Designing a minibinder against a hydrophobic amino acid ABC transporter periplasmic amino acid-binding protein

Our target, from Gammaproteobacteria, has this sequence: MSLKLKTMTLHVVIAGCMSMAFYAQADVKIGVAGPFTGPNATYGAQYWKGASQAVADINAAGGIKGEKIVLVQGDDACEPKQAVAVANRLVDEAKVSAVVGHFCSSSTMPASEVYDEAGILTITPGSTNPQITERGMKDLFRMCGP

Our starting binder has this one: DLAAILMFVYGYYAYLQGELTEDQFTEILKNRSKEEVEEILEFFERVSKISKVAKFLAKVTEKYLKNN

In silico complex, binder last:
Amino acid sequence: MSLKLKTMTLHVVIAGCMSMAFYAQADVKIGVAGPFTGPNATYGAQYWKGASQAVADINAAGGIKGEKIVLVQGDDACEPKQAVAVANRLVDEAKVSAVVGHFCSSSTMPASEVYDEAGILTITPGSTNPQITERGMKDLFRMCGP
Amino acid sequence: DLAAILMFVYGYYAYLQGELTEDQFTEILKNRSKEEVEEILEFFERVSKISKVAKFLAKVTEKYLKNN
Repeated sequence: MSLKLKTMTLHVVIAGCMSMAFYAQADVKIGVAGPFTGPNATYGAQYWKGASQAVADINAAGGIKGEKIVLVQGDDACEPKQAVAVANRLVDEAKVSAVVGHFCSSSTMPASEVYDEAGILTITPGSTNPQITERGMKDLFRMCGP
Repeated sequence: DLAAILMFVYGYYAYLQGELTEDQFTEILKNRSKEEVEEILEFFERVSKISKVAKFLAKVTEKYLKNN
């Protein structure tokens, strides 16, 4: 009785180590940050629609190196303080690998400081309007990833 | 490659707005090494089999490589 119990305990430890061989199925999380509530919510909805369609196509084409893309939404309502809170949650809680966002320049500027400190590559969608494009494209180059 | 994903997400948004243009991507591509841009091109070529937006972005990326 006691000899059989010792053998079972040892096998359980060994079996636990073998589970690590195939964890390459981790999803790639991409943050989508912008105004999903408030007076600018129409812009956020259009932004989410484009992101959702893009990710659907990427995943249908096999994802990235066999991994699927998952979107994580962050609503800043185009408010600077909410933008910082969203950025911290995307980086620290959701642990996104990159961010598309924010939308309003008043949100993008403070949020980009969080992403830059964390080394998170960021692109801003403000580039659809020539005036916004110039500001948005400038913010992208602060986020050179490893 | 994360840059390719971000370009495609943004590009799809711009496409749906009717405002997708080549010059929108010059700055992100300039921030990448030649090897990274080649990987971005390969990504867009793969997705281009099912996506007009990816086909456009493959052409943009290929043109960038030829000119830089």

All the structures are computed, so every effect on binding is a prediction rather than a measurement.

In round one, Q17S/E27V/I28M in the binder is expected to lower affinity for the target. On the binder's second helix, methionine keeps isoleucine's contact with target I123 and extends to L140 and F141. Position 17 still only grazes the target and 27 stays clear, so the contacts don't explain the loss. The starting design remains our baseline.

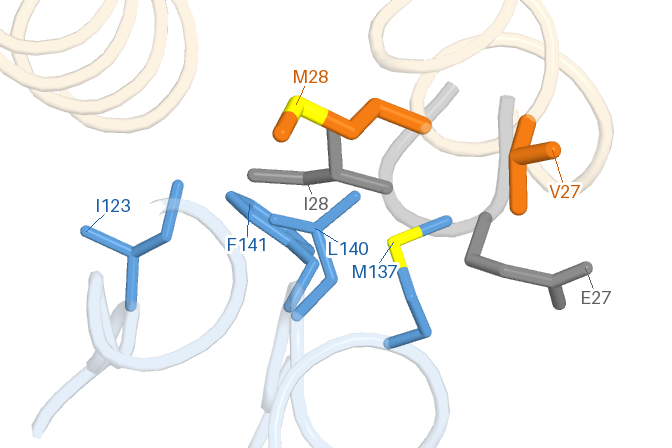
I28M and E27V near target I123, L140 and F141, with old side chains gray, new ones orange and target residues blue. Here and below, any dashes link polar atoms that lie close in one sampled model; the text counts only contacts that most of the models share.

Following I5V/Y12Q, the complex shows improved predicted binding. Both sit on the first helix. Valine keeps target I30 and I64 but lets go of I58. Glutamine lies along target G50, Q53 and A54 as tyrosine did, with its hydrogen bond moving from D57 to Q53. Either mutation could be responsible, and both enter the baseline.

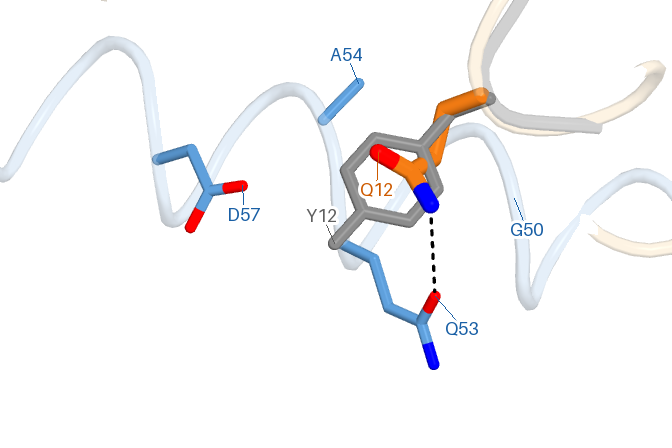
Y12Q with target G50, Q53, A54 and D57.

Incorporating I28W/N31Y/V47Y is predicted to reduce affinity. Tryptophan trades target F141 for L121 and T122, and the tyrosine at loop position 31 loses F141 too. On the third helix, the other tyrosine leaves target D57 for I58, A61 and the G63 backbone. These bulky rings may disturb the fit, and we keep the baseline.

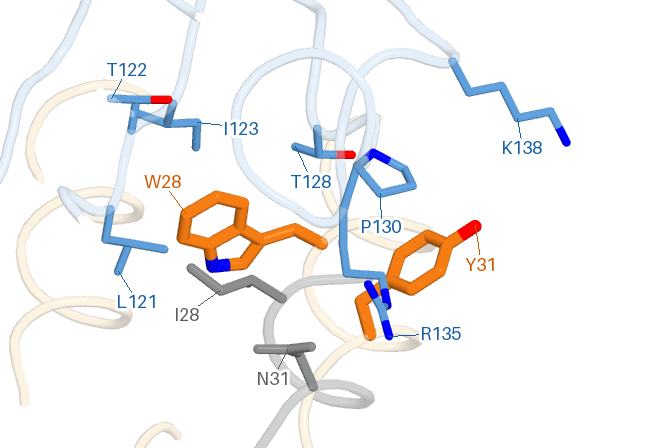
I28W and N31Y with target L121, T122 and I123.

Q12E/L16Y in the binder is expected to weaken binding. Glutamate loses the hydrogen bond to target Q53 and puts a negative charge near D57, where repulsion is plausible. Tyrosine 16 spreads from target K49 onto G50 and Q53, but the pair is set aside.

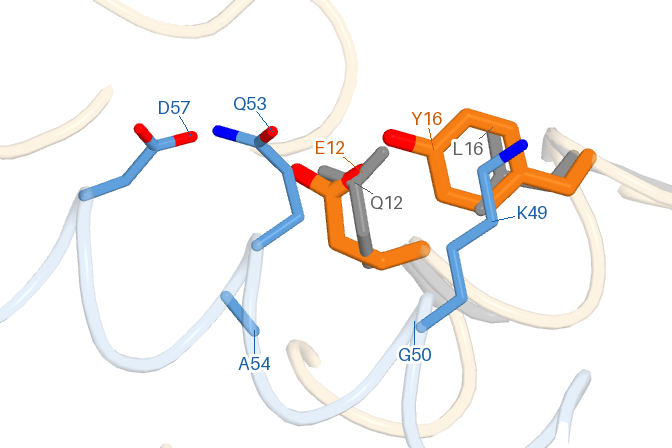
Q12E and L16Y with target K49, G50, Q53 and D57.

Following L6S/I50Q, the modelled complex shows impaired binding. Binder L6 packs against target A98, L121, T122 and I123, while the small, polar serine keeps only I123, probably leaving a greasy patch underfilled. Glutamine 50 stays by target D57 and swaps A60 for A61. The baseline stands.

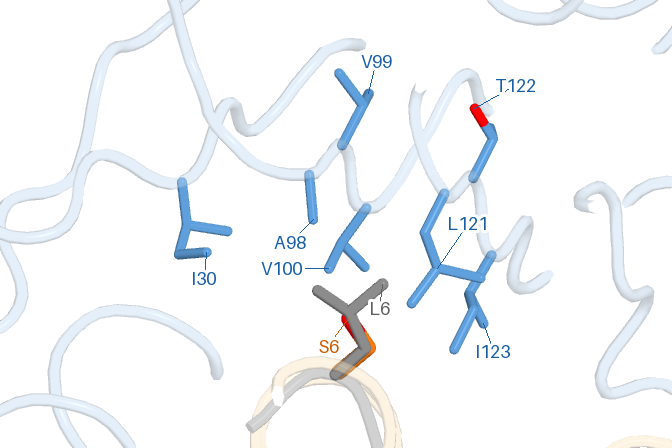
L6S with target A98, L121, T122 and I123.

Incorporating V9D/V47A is predicted to reduce affinity sharply. Binder V9 normally nestles against target A51, A54 and V100, and binder V47 touches D57. The variant has no reliable docked structure, so we can only infer that burying a carboxylate among those nonpolar side chains is costly. We drop both.

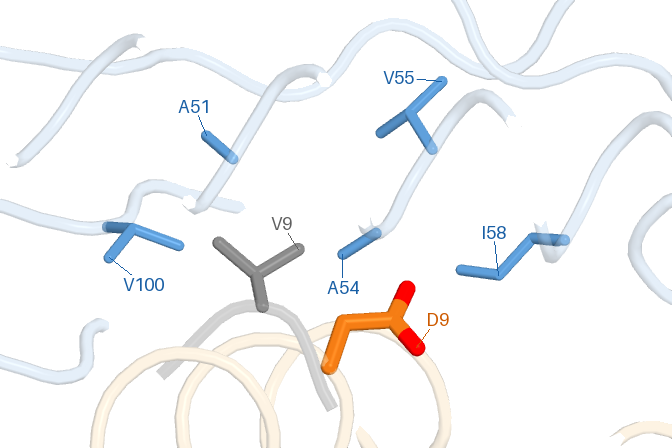
V9D, laid onto the earlier design's pose, with target A51, A54 and V100.

F8Y/V9G in the binder is expected to lower affinity greatly, and again its placement is uncertain. Glycine removes the side chain from that same hydrophobic site and tends to loosen helices. Tyrosine adds a hydroxyl to a ring that lay against target A54, D57 and I58. Either could hurt, and neither is kept.

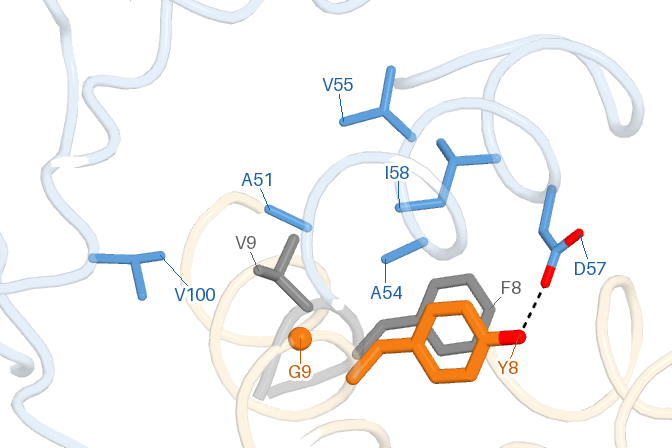
F8Y and V9G with target A51, A54, D57, I58 and V100.

Following Y10N/I28L, the complex shows stronger predicted binding. Tyrosine 10 packed against target I123, P125 and M143, and hydrogen-bonded to the M143 backbone. The shorter asparagine keeps P125 and bonds to Y47 and the backbone of I123 and T124, suggesting that a compact amide suits these polar groups. Leucine 28 holds target I123, though here not F141. This is our new baseline.

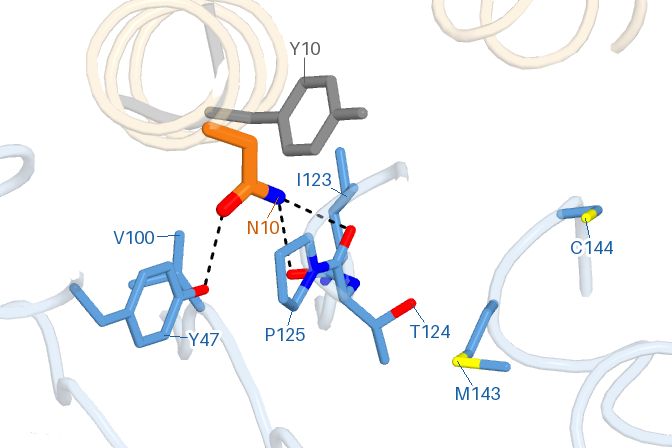
Y10N with target Y47, I123, T124, P125 and M143.

Incorporating E27Q/R46K is predicted to leave affinity about the same. Position 27 stays off the interface. On the third helix, arginine's hydrogen bonds to the backbone of target A61 and G63 give way to a lysine that just brushes A61, so those bonds seem dispensable. The baseline is unchanged.

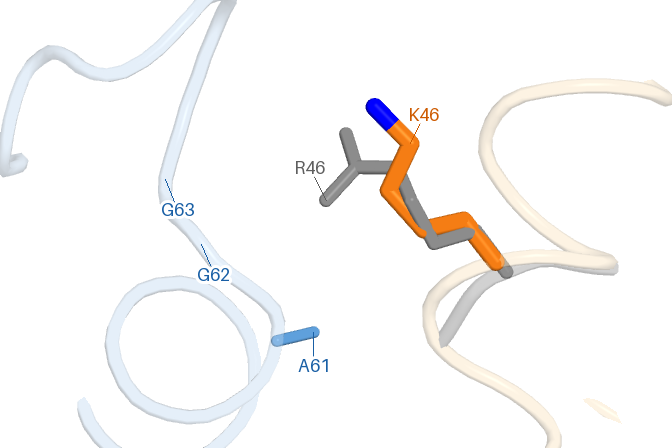
R46K with target A61, G62 and G63.

L28K/R46L in the binder is expected to weaken binding greatly. Lysine gives up the hydrophobic contact with target I123 and only skims L140, while leucine 46 cannot make arginine's hydrogen bonds. Since losing those was just tolerated, the charge at 28 is the likelier cause. We discard the pair.

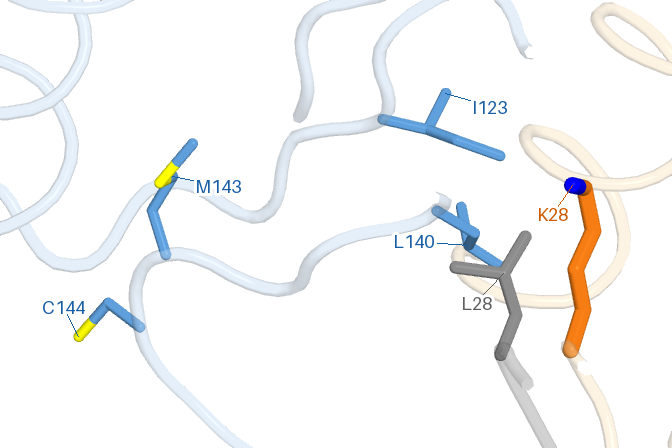
L28K with target I123 and L140.

Following L6M/Q17L, the modelled complex binds less well. Methionine keeps much of leucine's site but loses target I30 and V99, perhaps because a branched side chain fills it better. Position 17 remains at the fringe of target Q46. Neither mutation goes forward.

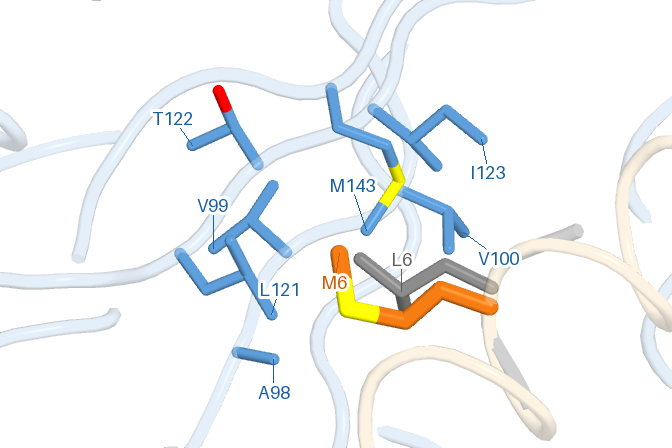
L6M with target A98, V99, V100, L121 and I123.

Incorporating A14L/L16Q/R46K is predicted to boost affinity. Leucine 14 comes just within reach of target P125, which alanine did not. Glutamine 16 replaces packing on target K49 with light contact along K49, G50 and Q53. Lysine 46 keeps arginine's bond to the target G63 backbone, while binder Q12 loses its bond to Q53. These contacts offer no clear reason for the gain, and all three mutations join the baseline.

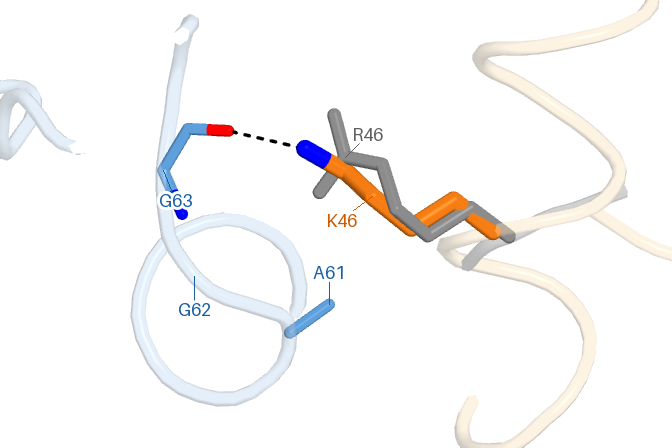
R46K with target A61, G62 and G63.

F8Y/V9T/I50L in the binder is expected to lower affinity substantially. Tyrosine adds a hydrogen bond to target D57, while leucine 50 loses contact with that residue. Threonine keeps valine's neighbors but brings a hydroxyl among them, probably an unfavorable burial. We stay with the baseline.

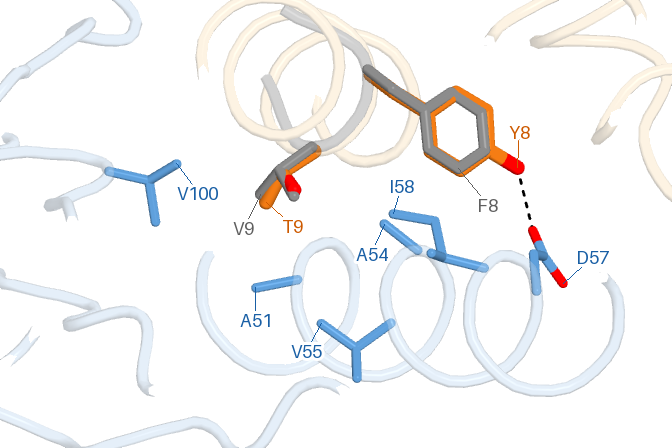
V9T and F8Y with target A51, A54, D57 and V100.

Following F8Y/L28F, the complex shows greatly impaired predicted binding. Tyrosine again bonds to target D57, and phenylalanine 28 keeps I123 but exchanges F141 for L121. F8Y has fared badly in each combination, though it is never tested alone. An added hydrogen bond need not mean a better design, and we keep neither.

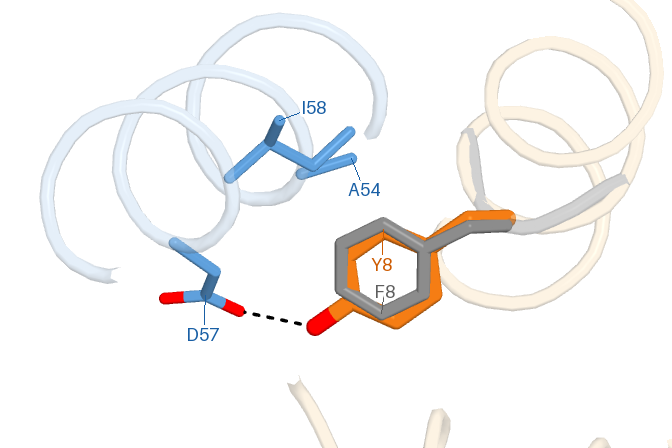
F8Y with target A54, D57 and I58.

Incorporating N10P/F25L/L28A is predicted to cut affinity sharply. Proline packs against target V100, I123 and P125, but forfeits asparagine's hydrogen bonds and may kink the first helix. Leucine 25 newly reaches target F141, while alanine 28 loses I123. The baseline holds.

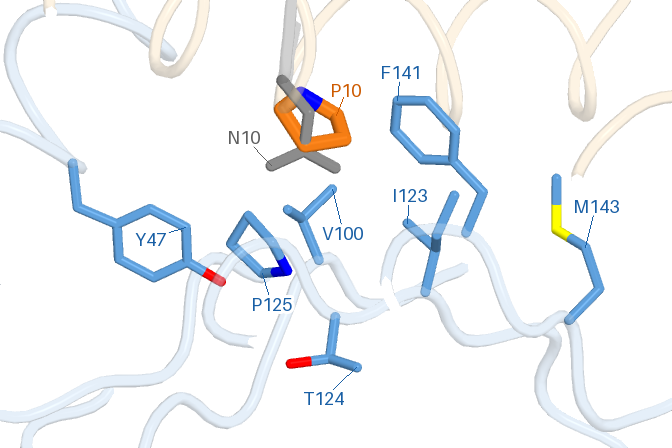
N10P with target Y47, V100, I123 and P125.

F25H/I50V in the binder is expected to lower affinity. The shorter valine keeps target D57 but no longer covers A60 and A61, which may account for the loss. Neither residue at 25 makes lasting contact, so any effect there would be indirect. Both are left behind.

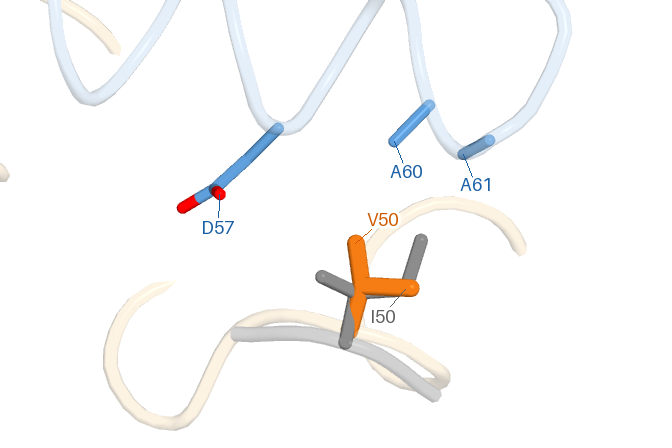
I50V with target D57, A60 and A61.

Following F25M/F43Y, the modelled complex shows much weaker binding. Position 25 again stays off the target. On the third helix, phenylalanine 43 packed against target I58 and I64, and tyrosine gives that up for a hydrogen bond to the G63 backbone, apparently a poor trade. We retain the baseline.

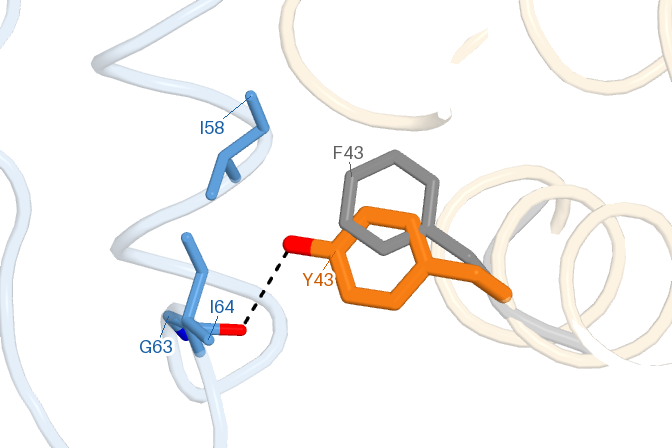
F43Y with target I58, G63 and I64.

Incorporating N10Y/Q24D is predicted to reduce affinity greatly. The restored tyrosine packs against target I123, P125 and L140, but the hydrogen bonds to Y47 and the I123 backbone disappear. Position 24 has no lasting contact before or after. That supports asparagine at 10, though aspartate could act through the binder's fold. Neither is adopted.

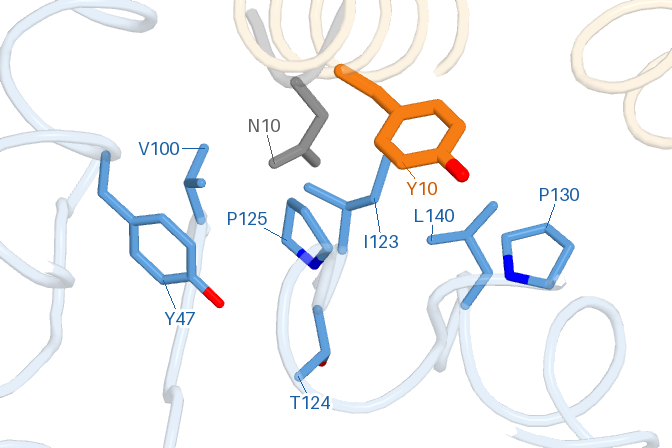
N10Y with target Y47, I123, P125 and L140.

The best design overall comes from round twelve and carries I5V/Y10N/Y12Q/A14L/L16Q/I28L/R46K. It has a confidently modelled interface and is predicted to bind far better than the start.

Its sequence is: DLAAVLMFVNGQYLYQQGELTEDQFTELLKNRSKEEVEEILEFFEKVSKISKVAKFLAKVTEKYLKNN

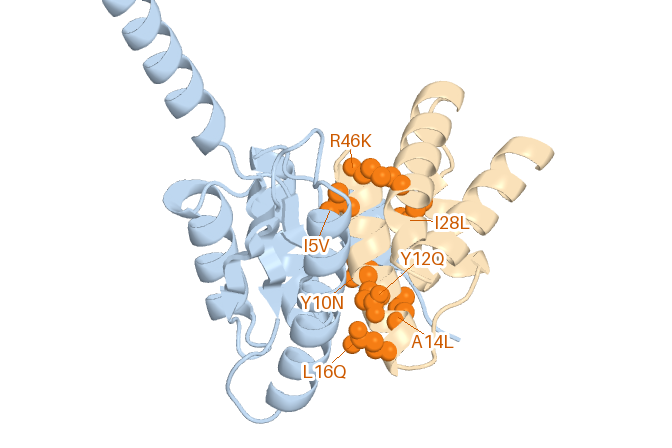
The whole final complex, with the target pale blue, the binder pale orange and side chains that differ from the start as orange spheres.

So what does this target want? The predictions favor a first helix with a nonpolar face: valine at 5 by target I64, leucine at 6 against A98, V100 and I123, phenylalanine at 8 on A54 and I58, and valine at 9 against A51, A54 and V100. Further along, they favor asparagine at 10 for target Y47 and the I123 backbone, and neutral glutamine at 12. Binder L2 and Y13 also make contact but are never varied.

From the other helices, the predictions favor leucine at 28 on target I123, phenylalanine at 43 on I58 and I64, and isoleucine at 50 over A60 and A61, with lysine or arginine at 46. They disfavor charge at 9 or 28, an acid near target D57, hydroxyls at 6, 8, 9 or 43, large rings at 10 or 28, and glycine or proline within the first helix. Since the mutations always come in groups, each of these preferences is an inference.